Biochemist: How does an antibody grip a site that combines an acidic loop, an exposed strand and partly greasy helices? The target is a PqqD family protein from Nitrogeniibacter.

Target sequence: MTDPVLASVGARAACVAIHPGRSLALSPEWQEDEPSILFDRNSGDYWVIAPTARQWIEHLMHSAHAIPAEFLIEAVPPEVRDDAETALKQLIKLDIFRDSSD

Starting antibody Fv: VH: QVQLVESGAEVKKPGSSVKVSCKASGGTFSNRNFSWVRQAPGQGPEWMGGINRKYGTAKYAPKFQGRVTITADDFAGTVYMELSSLRSEDTAMYYCAKEKLGFISTVLDVWGKGTTVTVSS VL: QSVLTQPPSVSAAPGQKVTISCSGSSSNLRAALISWYQQLPGTAPKLLIYDNDQRPSGIPDRFSGSKSGTSATLGITGLQTGDEADYYCGTVLLGSTLYWVFGGGTKLTVL

Predicted starting complex, target first:
């Protein structure tokens, strides 16, 4: 299913990065299908997060630049991409990610 | 559409044990995490513990540590909860619930109908 | 002694709006993701809201959630007599392990 807005974002994609106010850490070990702990050293806040969110966060933590949102969305199975788009918006709303353009 | 069915209601004497089963049927199971939650009359839900069916690893609320054992038969699609040293305050509705691992968090999205355990002399 | 505190009851007439609060005293609840459950008389709890403000498929948009700091709110508009139920907030916290906590519940009466 092609959304015209998503197609236009793909050309000069909306990008995401770790929010610059965060200093994130992940719990050191997790098993398949188990939630993880995401911790922010700056605020002392923590979140219990699912494996897919952990994978996104790990990727962005090791990235020197913001990455296009579509790369994160396309990395998940097609049947759950609507859920993934919702989650991405929420991670931005929680100030874990920041929507930015490069 | 996933359905969860607990075993039938039980009446038990103080000091005995009860083992409740929960059979999962229907739908597709991408998440294998299940919880046991009880609710005493007129009170809110109380989480007892949970299990990952795939690994068989259980976790328990501190209040129930040492009295509750949660196990699973992943082939049968069944989870069990055994509560020992029963007291009158253990009288409650007992639910199993399926965890949904979304992208951000986990929630208890599907609940069984519940089964009553009554502890009386 | 619940970590999550709810008013014991609220009431409103059919067609009106009501809000139900859920508050915590711990600083860790500031980032907590709150879920809401509806329990109709004689039934199991049903997930109504997750991740503070998200509705599962099949939940009408007259149910809404919000969170600010350590306080969360369930909003219900266009009240119907069928909304008469107990409502619970819940979240996952970190202790020696991850564990679920629930509020004590709020009884909604539709007059």

Structural biologist: It has to match charge, backbone hydrogen bonding and shape at once. Heavy CDR-H2 meets the loop, CDR-H3 reaches the helices, and light CDR-L1 and CDR-L3 lie along the strand. Numbering is sequential along each chain. Every structure and outcome here is computed, not measured.

Biochemist: Is heavy Ile104Leu/light Leu33Asn an improvement over the starting design?

Structural biologist: No, it's a predicted step backward. In CDR-H3, Ile104 packs against target Ala87, Gln90 and Leu91, with a backbone hydrogen bond to Ala50. Leucine keeps only Gln90 and Leu91. Light Asn33 gives up the contact with target Leu94, so either mutation could be responsible.

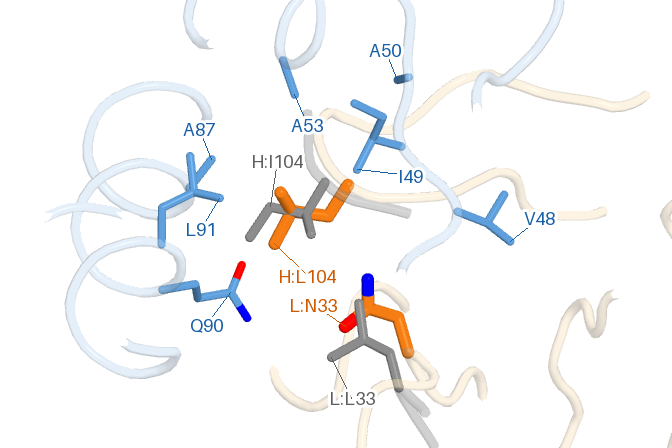
Heavy Ile104Leu/light Leu33Asn with target Ala87, Gln90 and Leu91; old side chains are gray, new ones orange and target residues blue. Throughout, dashed lines are the polar contacts of just the one model drawn; the text goes by what most predictions agree on, which may be fewer bonds.

Biochemist: Would light Leu94Ile hurt the grip?

Structural biologist: Yes, it should weaken binding. This CDR-L3 residue still packs against target Ile37 and Tyr46 and adds Val48, but loses its backbone hydrogen bond to Tyr46. Branching next to the backbone may fit poorly here.

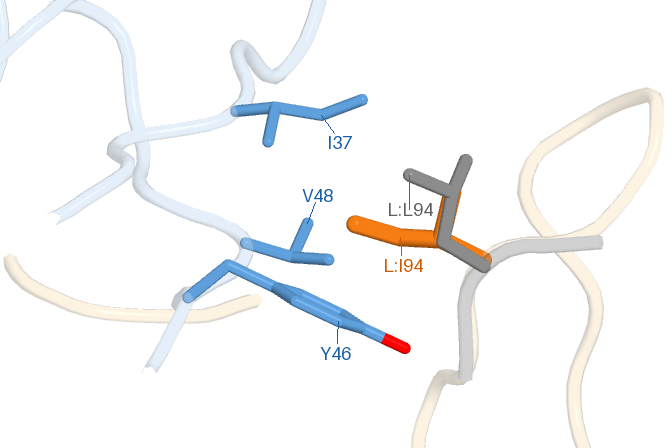
Light Leu94Ile with target Ile37, Tyr46 and Val48.

Biochemist: How would you classify heavy Ile104Tyr?

Structural biologist: Strongly detrimental, by prediction. The mutant has no reliable docked arrangement, so its contacts can't be read. A ring may be too bulky for isoleucine's place against the helix.

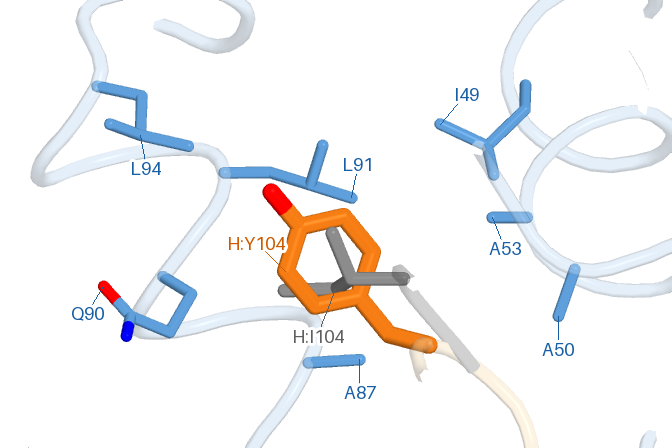
Heavy Ile104Tyr with target Ala50, Ala87, Gln90 and Leu91.

Biochemist: Is heavy Ile104His bad news for binding?

Structural biologist: Yes, predicted binding suffers badly. Again the placement is too uncertain to interpret. Histidine is smaller than tyrosine, but still a flat, polar substitute for an aliphatic group.

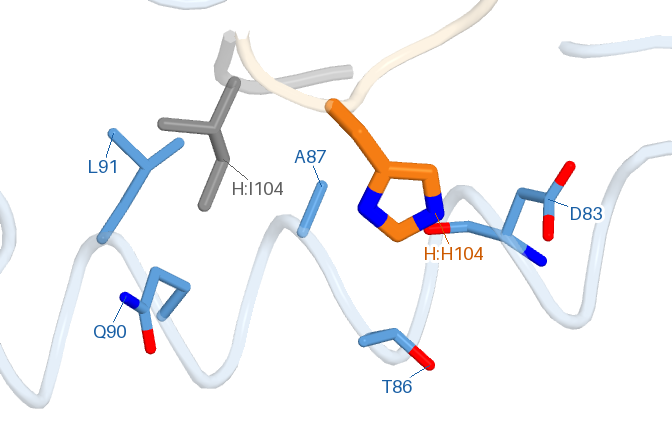
Heavy Ile104His with target Ala87, Gln90 and Leu91.

Biochemist: With light Leu93Tyr, is binding tightened or loosened?

Structural biologist: Neither, in the model. Both side chains only graze target Tyr46 from CDR-L3. Elsewhere, several heavy contacts with the acidic loop disappear, while heavy Phe103 gains a backbone hydrogen bond to target Ala50.

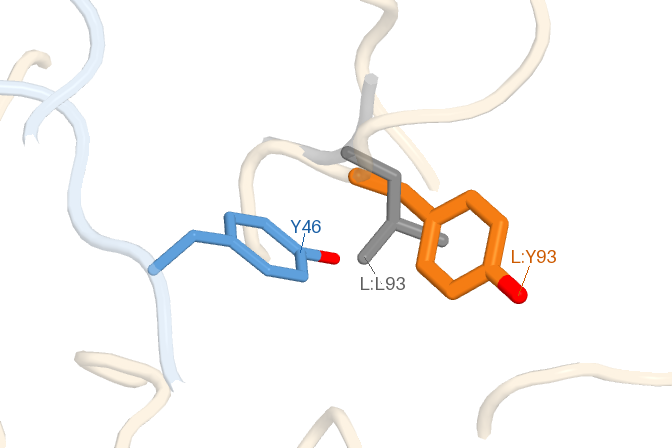
Light Leu93Tyr with target Tyr46.

Biochemist: Does heavy Ile104Asn reduce affinity?

Structural biologist: Yes, predicted affinity decreases. Asparagine hydrogen-bonds to the backbone of target Ala87 and packs against Ala87 and Leu91, but loses the Ala50 bond and Gln90 contact. I infer that this spot prefers isoleucine's shape and hydrophobicity.

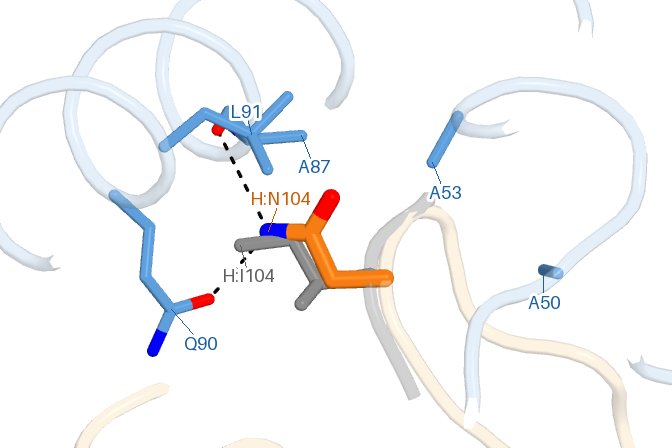
Heavy Ile104Asn with target Ala50, Ala87, Gln90 and Leu91.

Biochemist: Does light Leu94Asn improve on the running best?

Structural biologist: No, it's predicted to be on par. It keeps leucine's packing against target Ile37 and Tyr46 without the backbone hydrogen bond. Losing that bond therefore can't alone explain isoleucine's result. Shape may matter, since asparagine, like leucine, branches farther from the backbone.

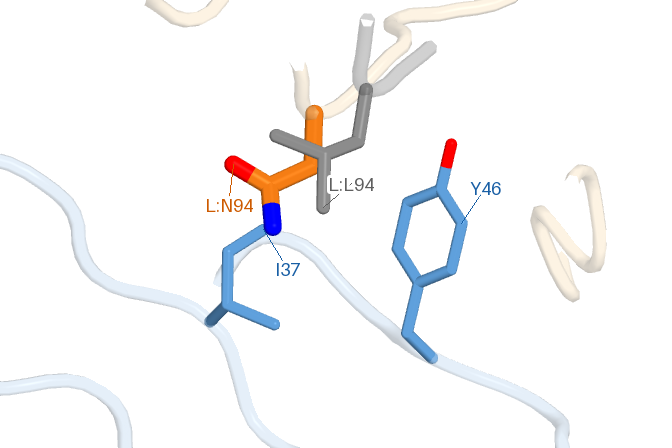
Light Leu94Asn with target Ile37 and Tyr46.

Biochemist: Would light Asp51Tyr/Thr97Ile hurt the grip?

Structural biologist: No, it should improve it, and this mutant becomes the running best. In CDR-L2, Asp51's backbone hydrogen bond to target Gln90 gives way to tyrosine packing against Thr86 and Gln90. Position 97 in CDR-L3 has no persistent contact either way. Heavy Phe103 also gains the backbone bond to target Ala50. A ring covering the helix is a plausible explanation, but neither mutation is tested alone.

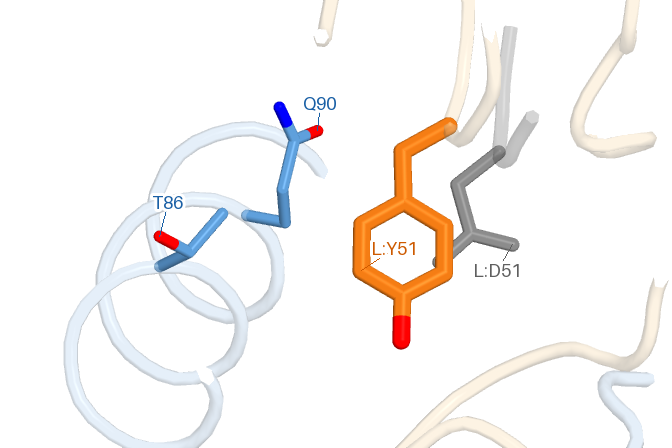
Light Asp51Tyr with target Thr86 and Gln90.

Biochemist: Is light Asn28Lys enhancing, neutral or detrimental?

Structural biologist: Neutral, as computed. Either residue merely brushes target Tyr46 from CDR-L1, and the added charge finds no partner.

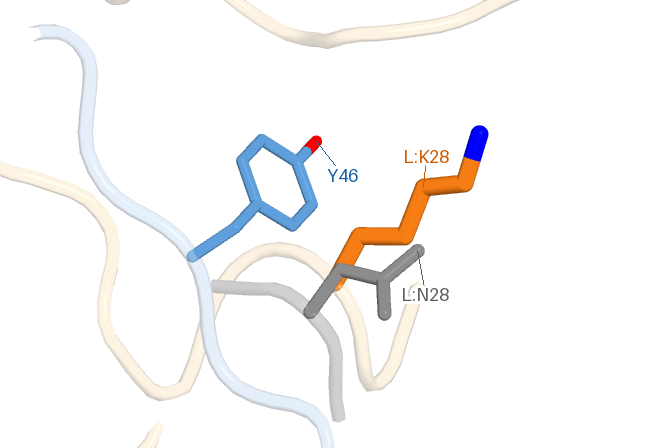
Light Asn28Lys with target Tyr46.

Biochemist: Is heavy Ser105Phe bad news?

Structural biologist: No, the prediction is neutral. Serine's backbone hydrogen bond to target Val48 becomes a glancing contact, while neighboring heavy Ile104 gains a backbone bond to target Ile49. One may offset the other.

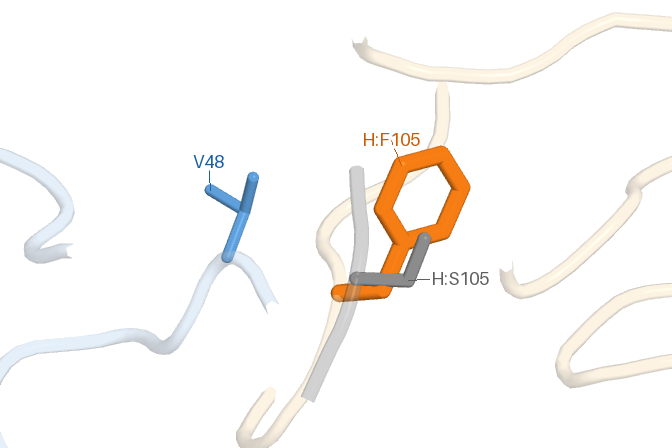
Heavy Ser105Phe with target Val48.

Biochemist: Does heavy Ser105Gly tighten or loosen binding?

Structural biologist: It tightens it, by the look of the model, giving a new running best. Glycine keeps the backbone bond to target Val48. Heavy Ile104 adds packing against target Trp47 and Ile49, and light Tyr51 gains a backbone hydrogen bond to target Gln90. Glycine's flexibility may help CDR-H3 settle against the strand.

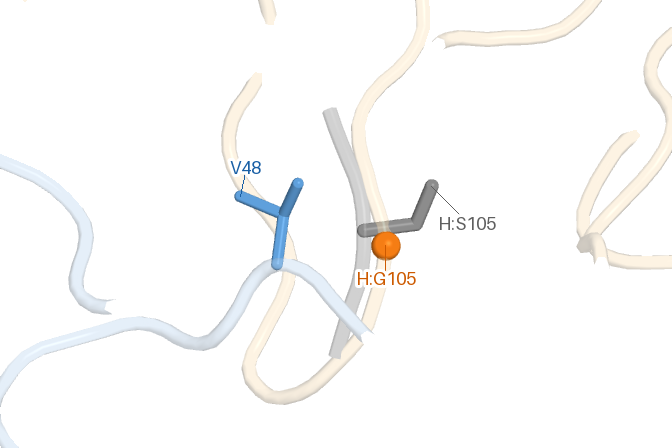
Heavy Ser105Gly with target Val48.

Biochemist: Does heavy Tyr55Asp/light Leu93Glu reduce affinity?

Structural biologist: No, predicted affinity seems steady. In CDR-H2, Tyr55 packs against target Gln31 and Glu34 and hydrogen-bonds to the Glu32 backbone. Aspartate loses all that and puts negative charge near Glu34. Light Glu93 still just skims target Tyr46, although light Asn28 gains a hydrogen bond to its backbone. The contacts don't readily explain this tolerance.

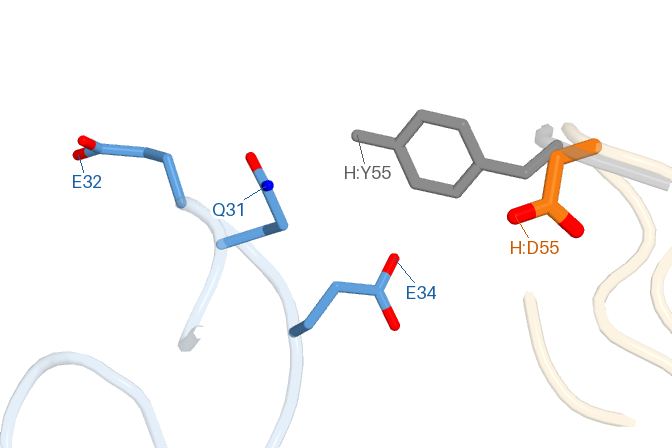
Heavy Tyr55Asp with target Gln31, Glu32 and Glu34.

Biochemist: Is heavy Tyr55Arg/light Leu33Thr an improvement?

Structural biologist: No, it's a step backward in the predictions. Arginine keeps tyrosine's contacts, adding a hydrogen bond to target Gln31 and a salt bridge with Glu34. Light Thr33, however, loses target Leu94, and the heavy Ile104 contact with target Ile49 and light Tyr51 bond to target Gln90 disappear. Both mutants that make light Leu33 polar fare worse, which suggests its packing matters, though each carries another mutation.

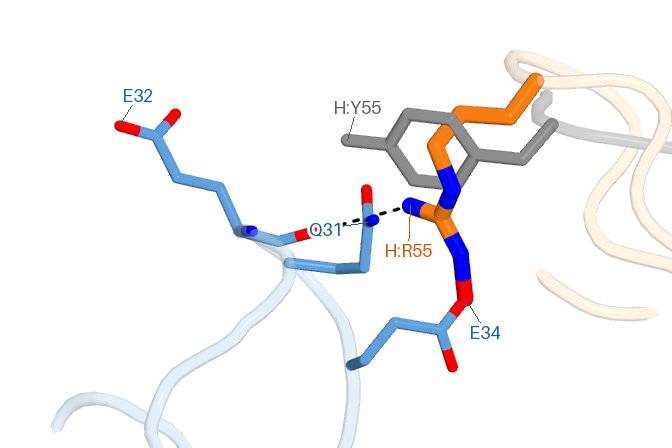
Heavy Tyr55Arg with target Gln31, Glu32 and Glu34.

Biochemist: Would light Asn28Lys hurt the grip in this newer background?

Structural biologist: No, binding is expected to hold steady. Asparagine now packs against target Tyr46 and lysine only grazes it, so that packing seems dispensable.

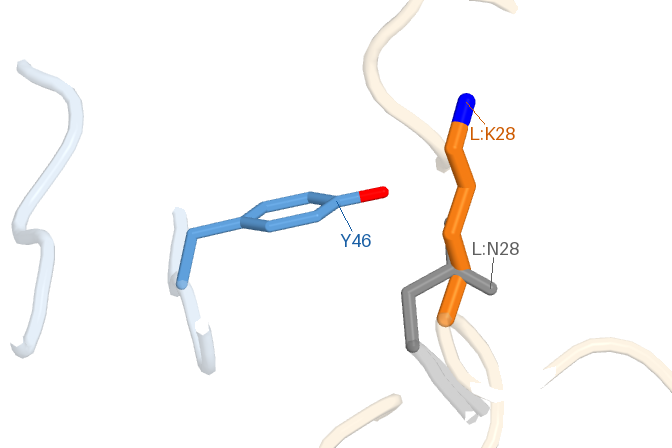
Light Asn28Lys with target Tyr46.

Biochemist: How would you classify heavy Gly102Leu?

Structural biologist: Enhancing, by prediction, and it becomes the running best. Glycine lightly touches target Ile49 and Ala50, leucine only Ala50. Heavy Ile104 loses target Ile49, and light Tyr51 its bond to target Gln90. The contacts don't explain the gain; perhaps leucine restrains CDR-H3 in a useful shape.

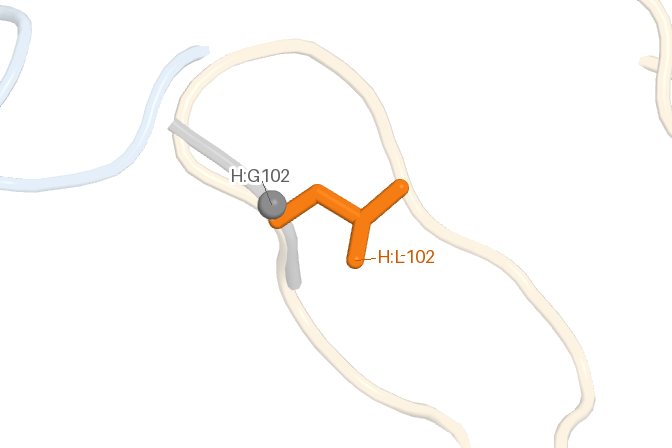
Heavy Gly102Leu, with no target residue close enough to be drawn.

Biochemist: Is light Arg30Thr bad news for binding?

Structural biologist: No, it's neutral in the model. Threonine loses the CDR-L1 salt bridge with target Asp45 and makes no lasting contact. Water competes for charged groups, which may leave that bridge worth little.

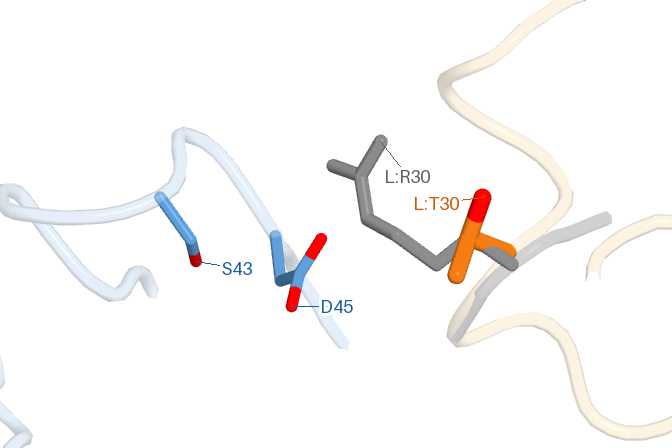
Light Arg30Thr with target Ser43 and Asp45.

Biochemist: Which design comes out best overall?

Structural biologist: The one carrying light Asp51Tyr/Thr97Ile and heavy Gly102Leu/Ser105Gly. It has a confidently modelled interface and is predicted to bind far better than the start.

Final antibody Fv: VH: QVQLVESGAEVKKPGSSVKVSCKASGGTFSNRNFSWVRQAPGQGPEWMGGINRKYGTAKYAPKFQGRVTITADDFAGTVYMELSSLRSEDTAMYYCAKEKLLFIGTVLDVWGKGTTVTVSS VL: QSVLTQPPSVSAAPGQKVTISCSGSSSNLRAALISWYQQLPGTAPKLLIYYNDQRPSGIPDRFSGSKSGTSATLGITGLQTGDEADYYCGTVLLGSILYWVFGGGTKLTVL

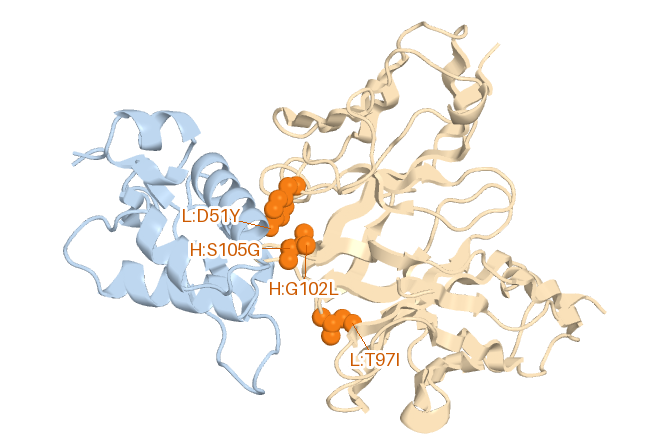
The whole final complex, with the target pale blue, the binder pale orange and side chains that differ from the start as orange spheres.

Biochemist: So what does this target want from a binder?

Structural biologist: The predictions favor a hydrophobic CDR-H3 with backbone hydrogen bonds to the target. Heavy Phe103, never varied here, sits among helical target residues including Trp56, Val76 and Ala87, and bonds to Ala50. Heavy 104 wants isoleucine against target Trp47, Gln90 and Leu91. Glycine is favored at heavy 105, pairing with target Val48, and leucine at heavy 102.

On the light chain, they favor Tyr51 over target Thr86 and Gln90, at least alongside Ile97, and probably a hydrophobic residue at 33 against target Leu94. Light 28, 30 and 93 look tolerant, and charge matching at light 30 or heavy 55 shows no clear benefit. They argue against rings or polar side chains at heavy 104, isoleucine at light 94, and trading hydrophobic packing for an extra salt bridge.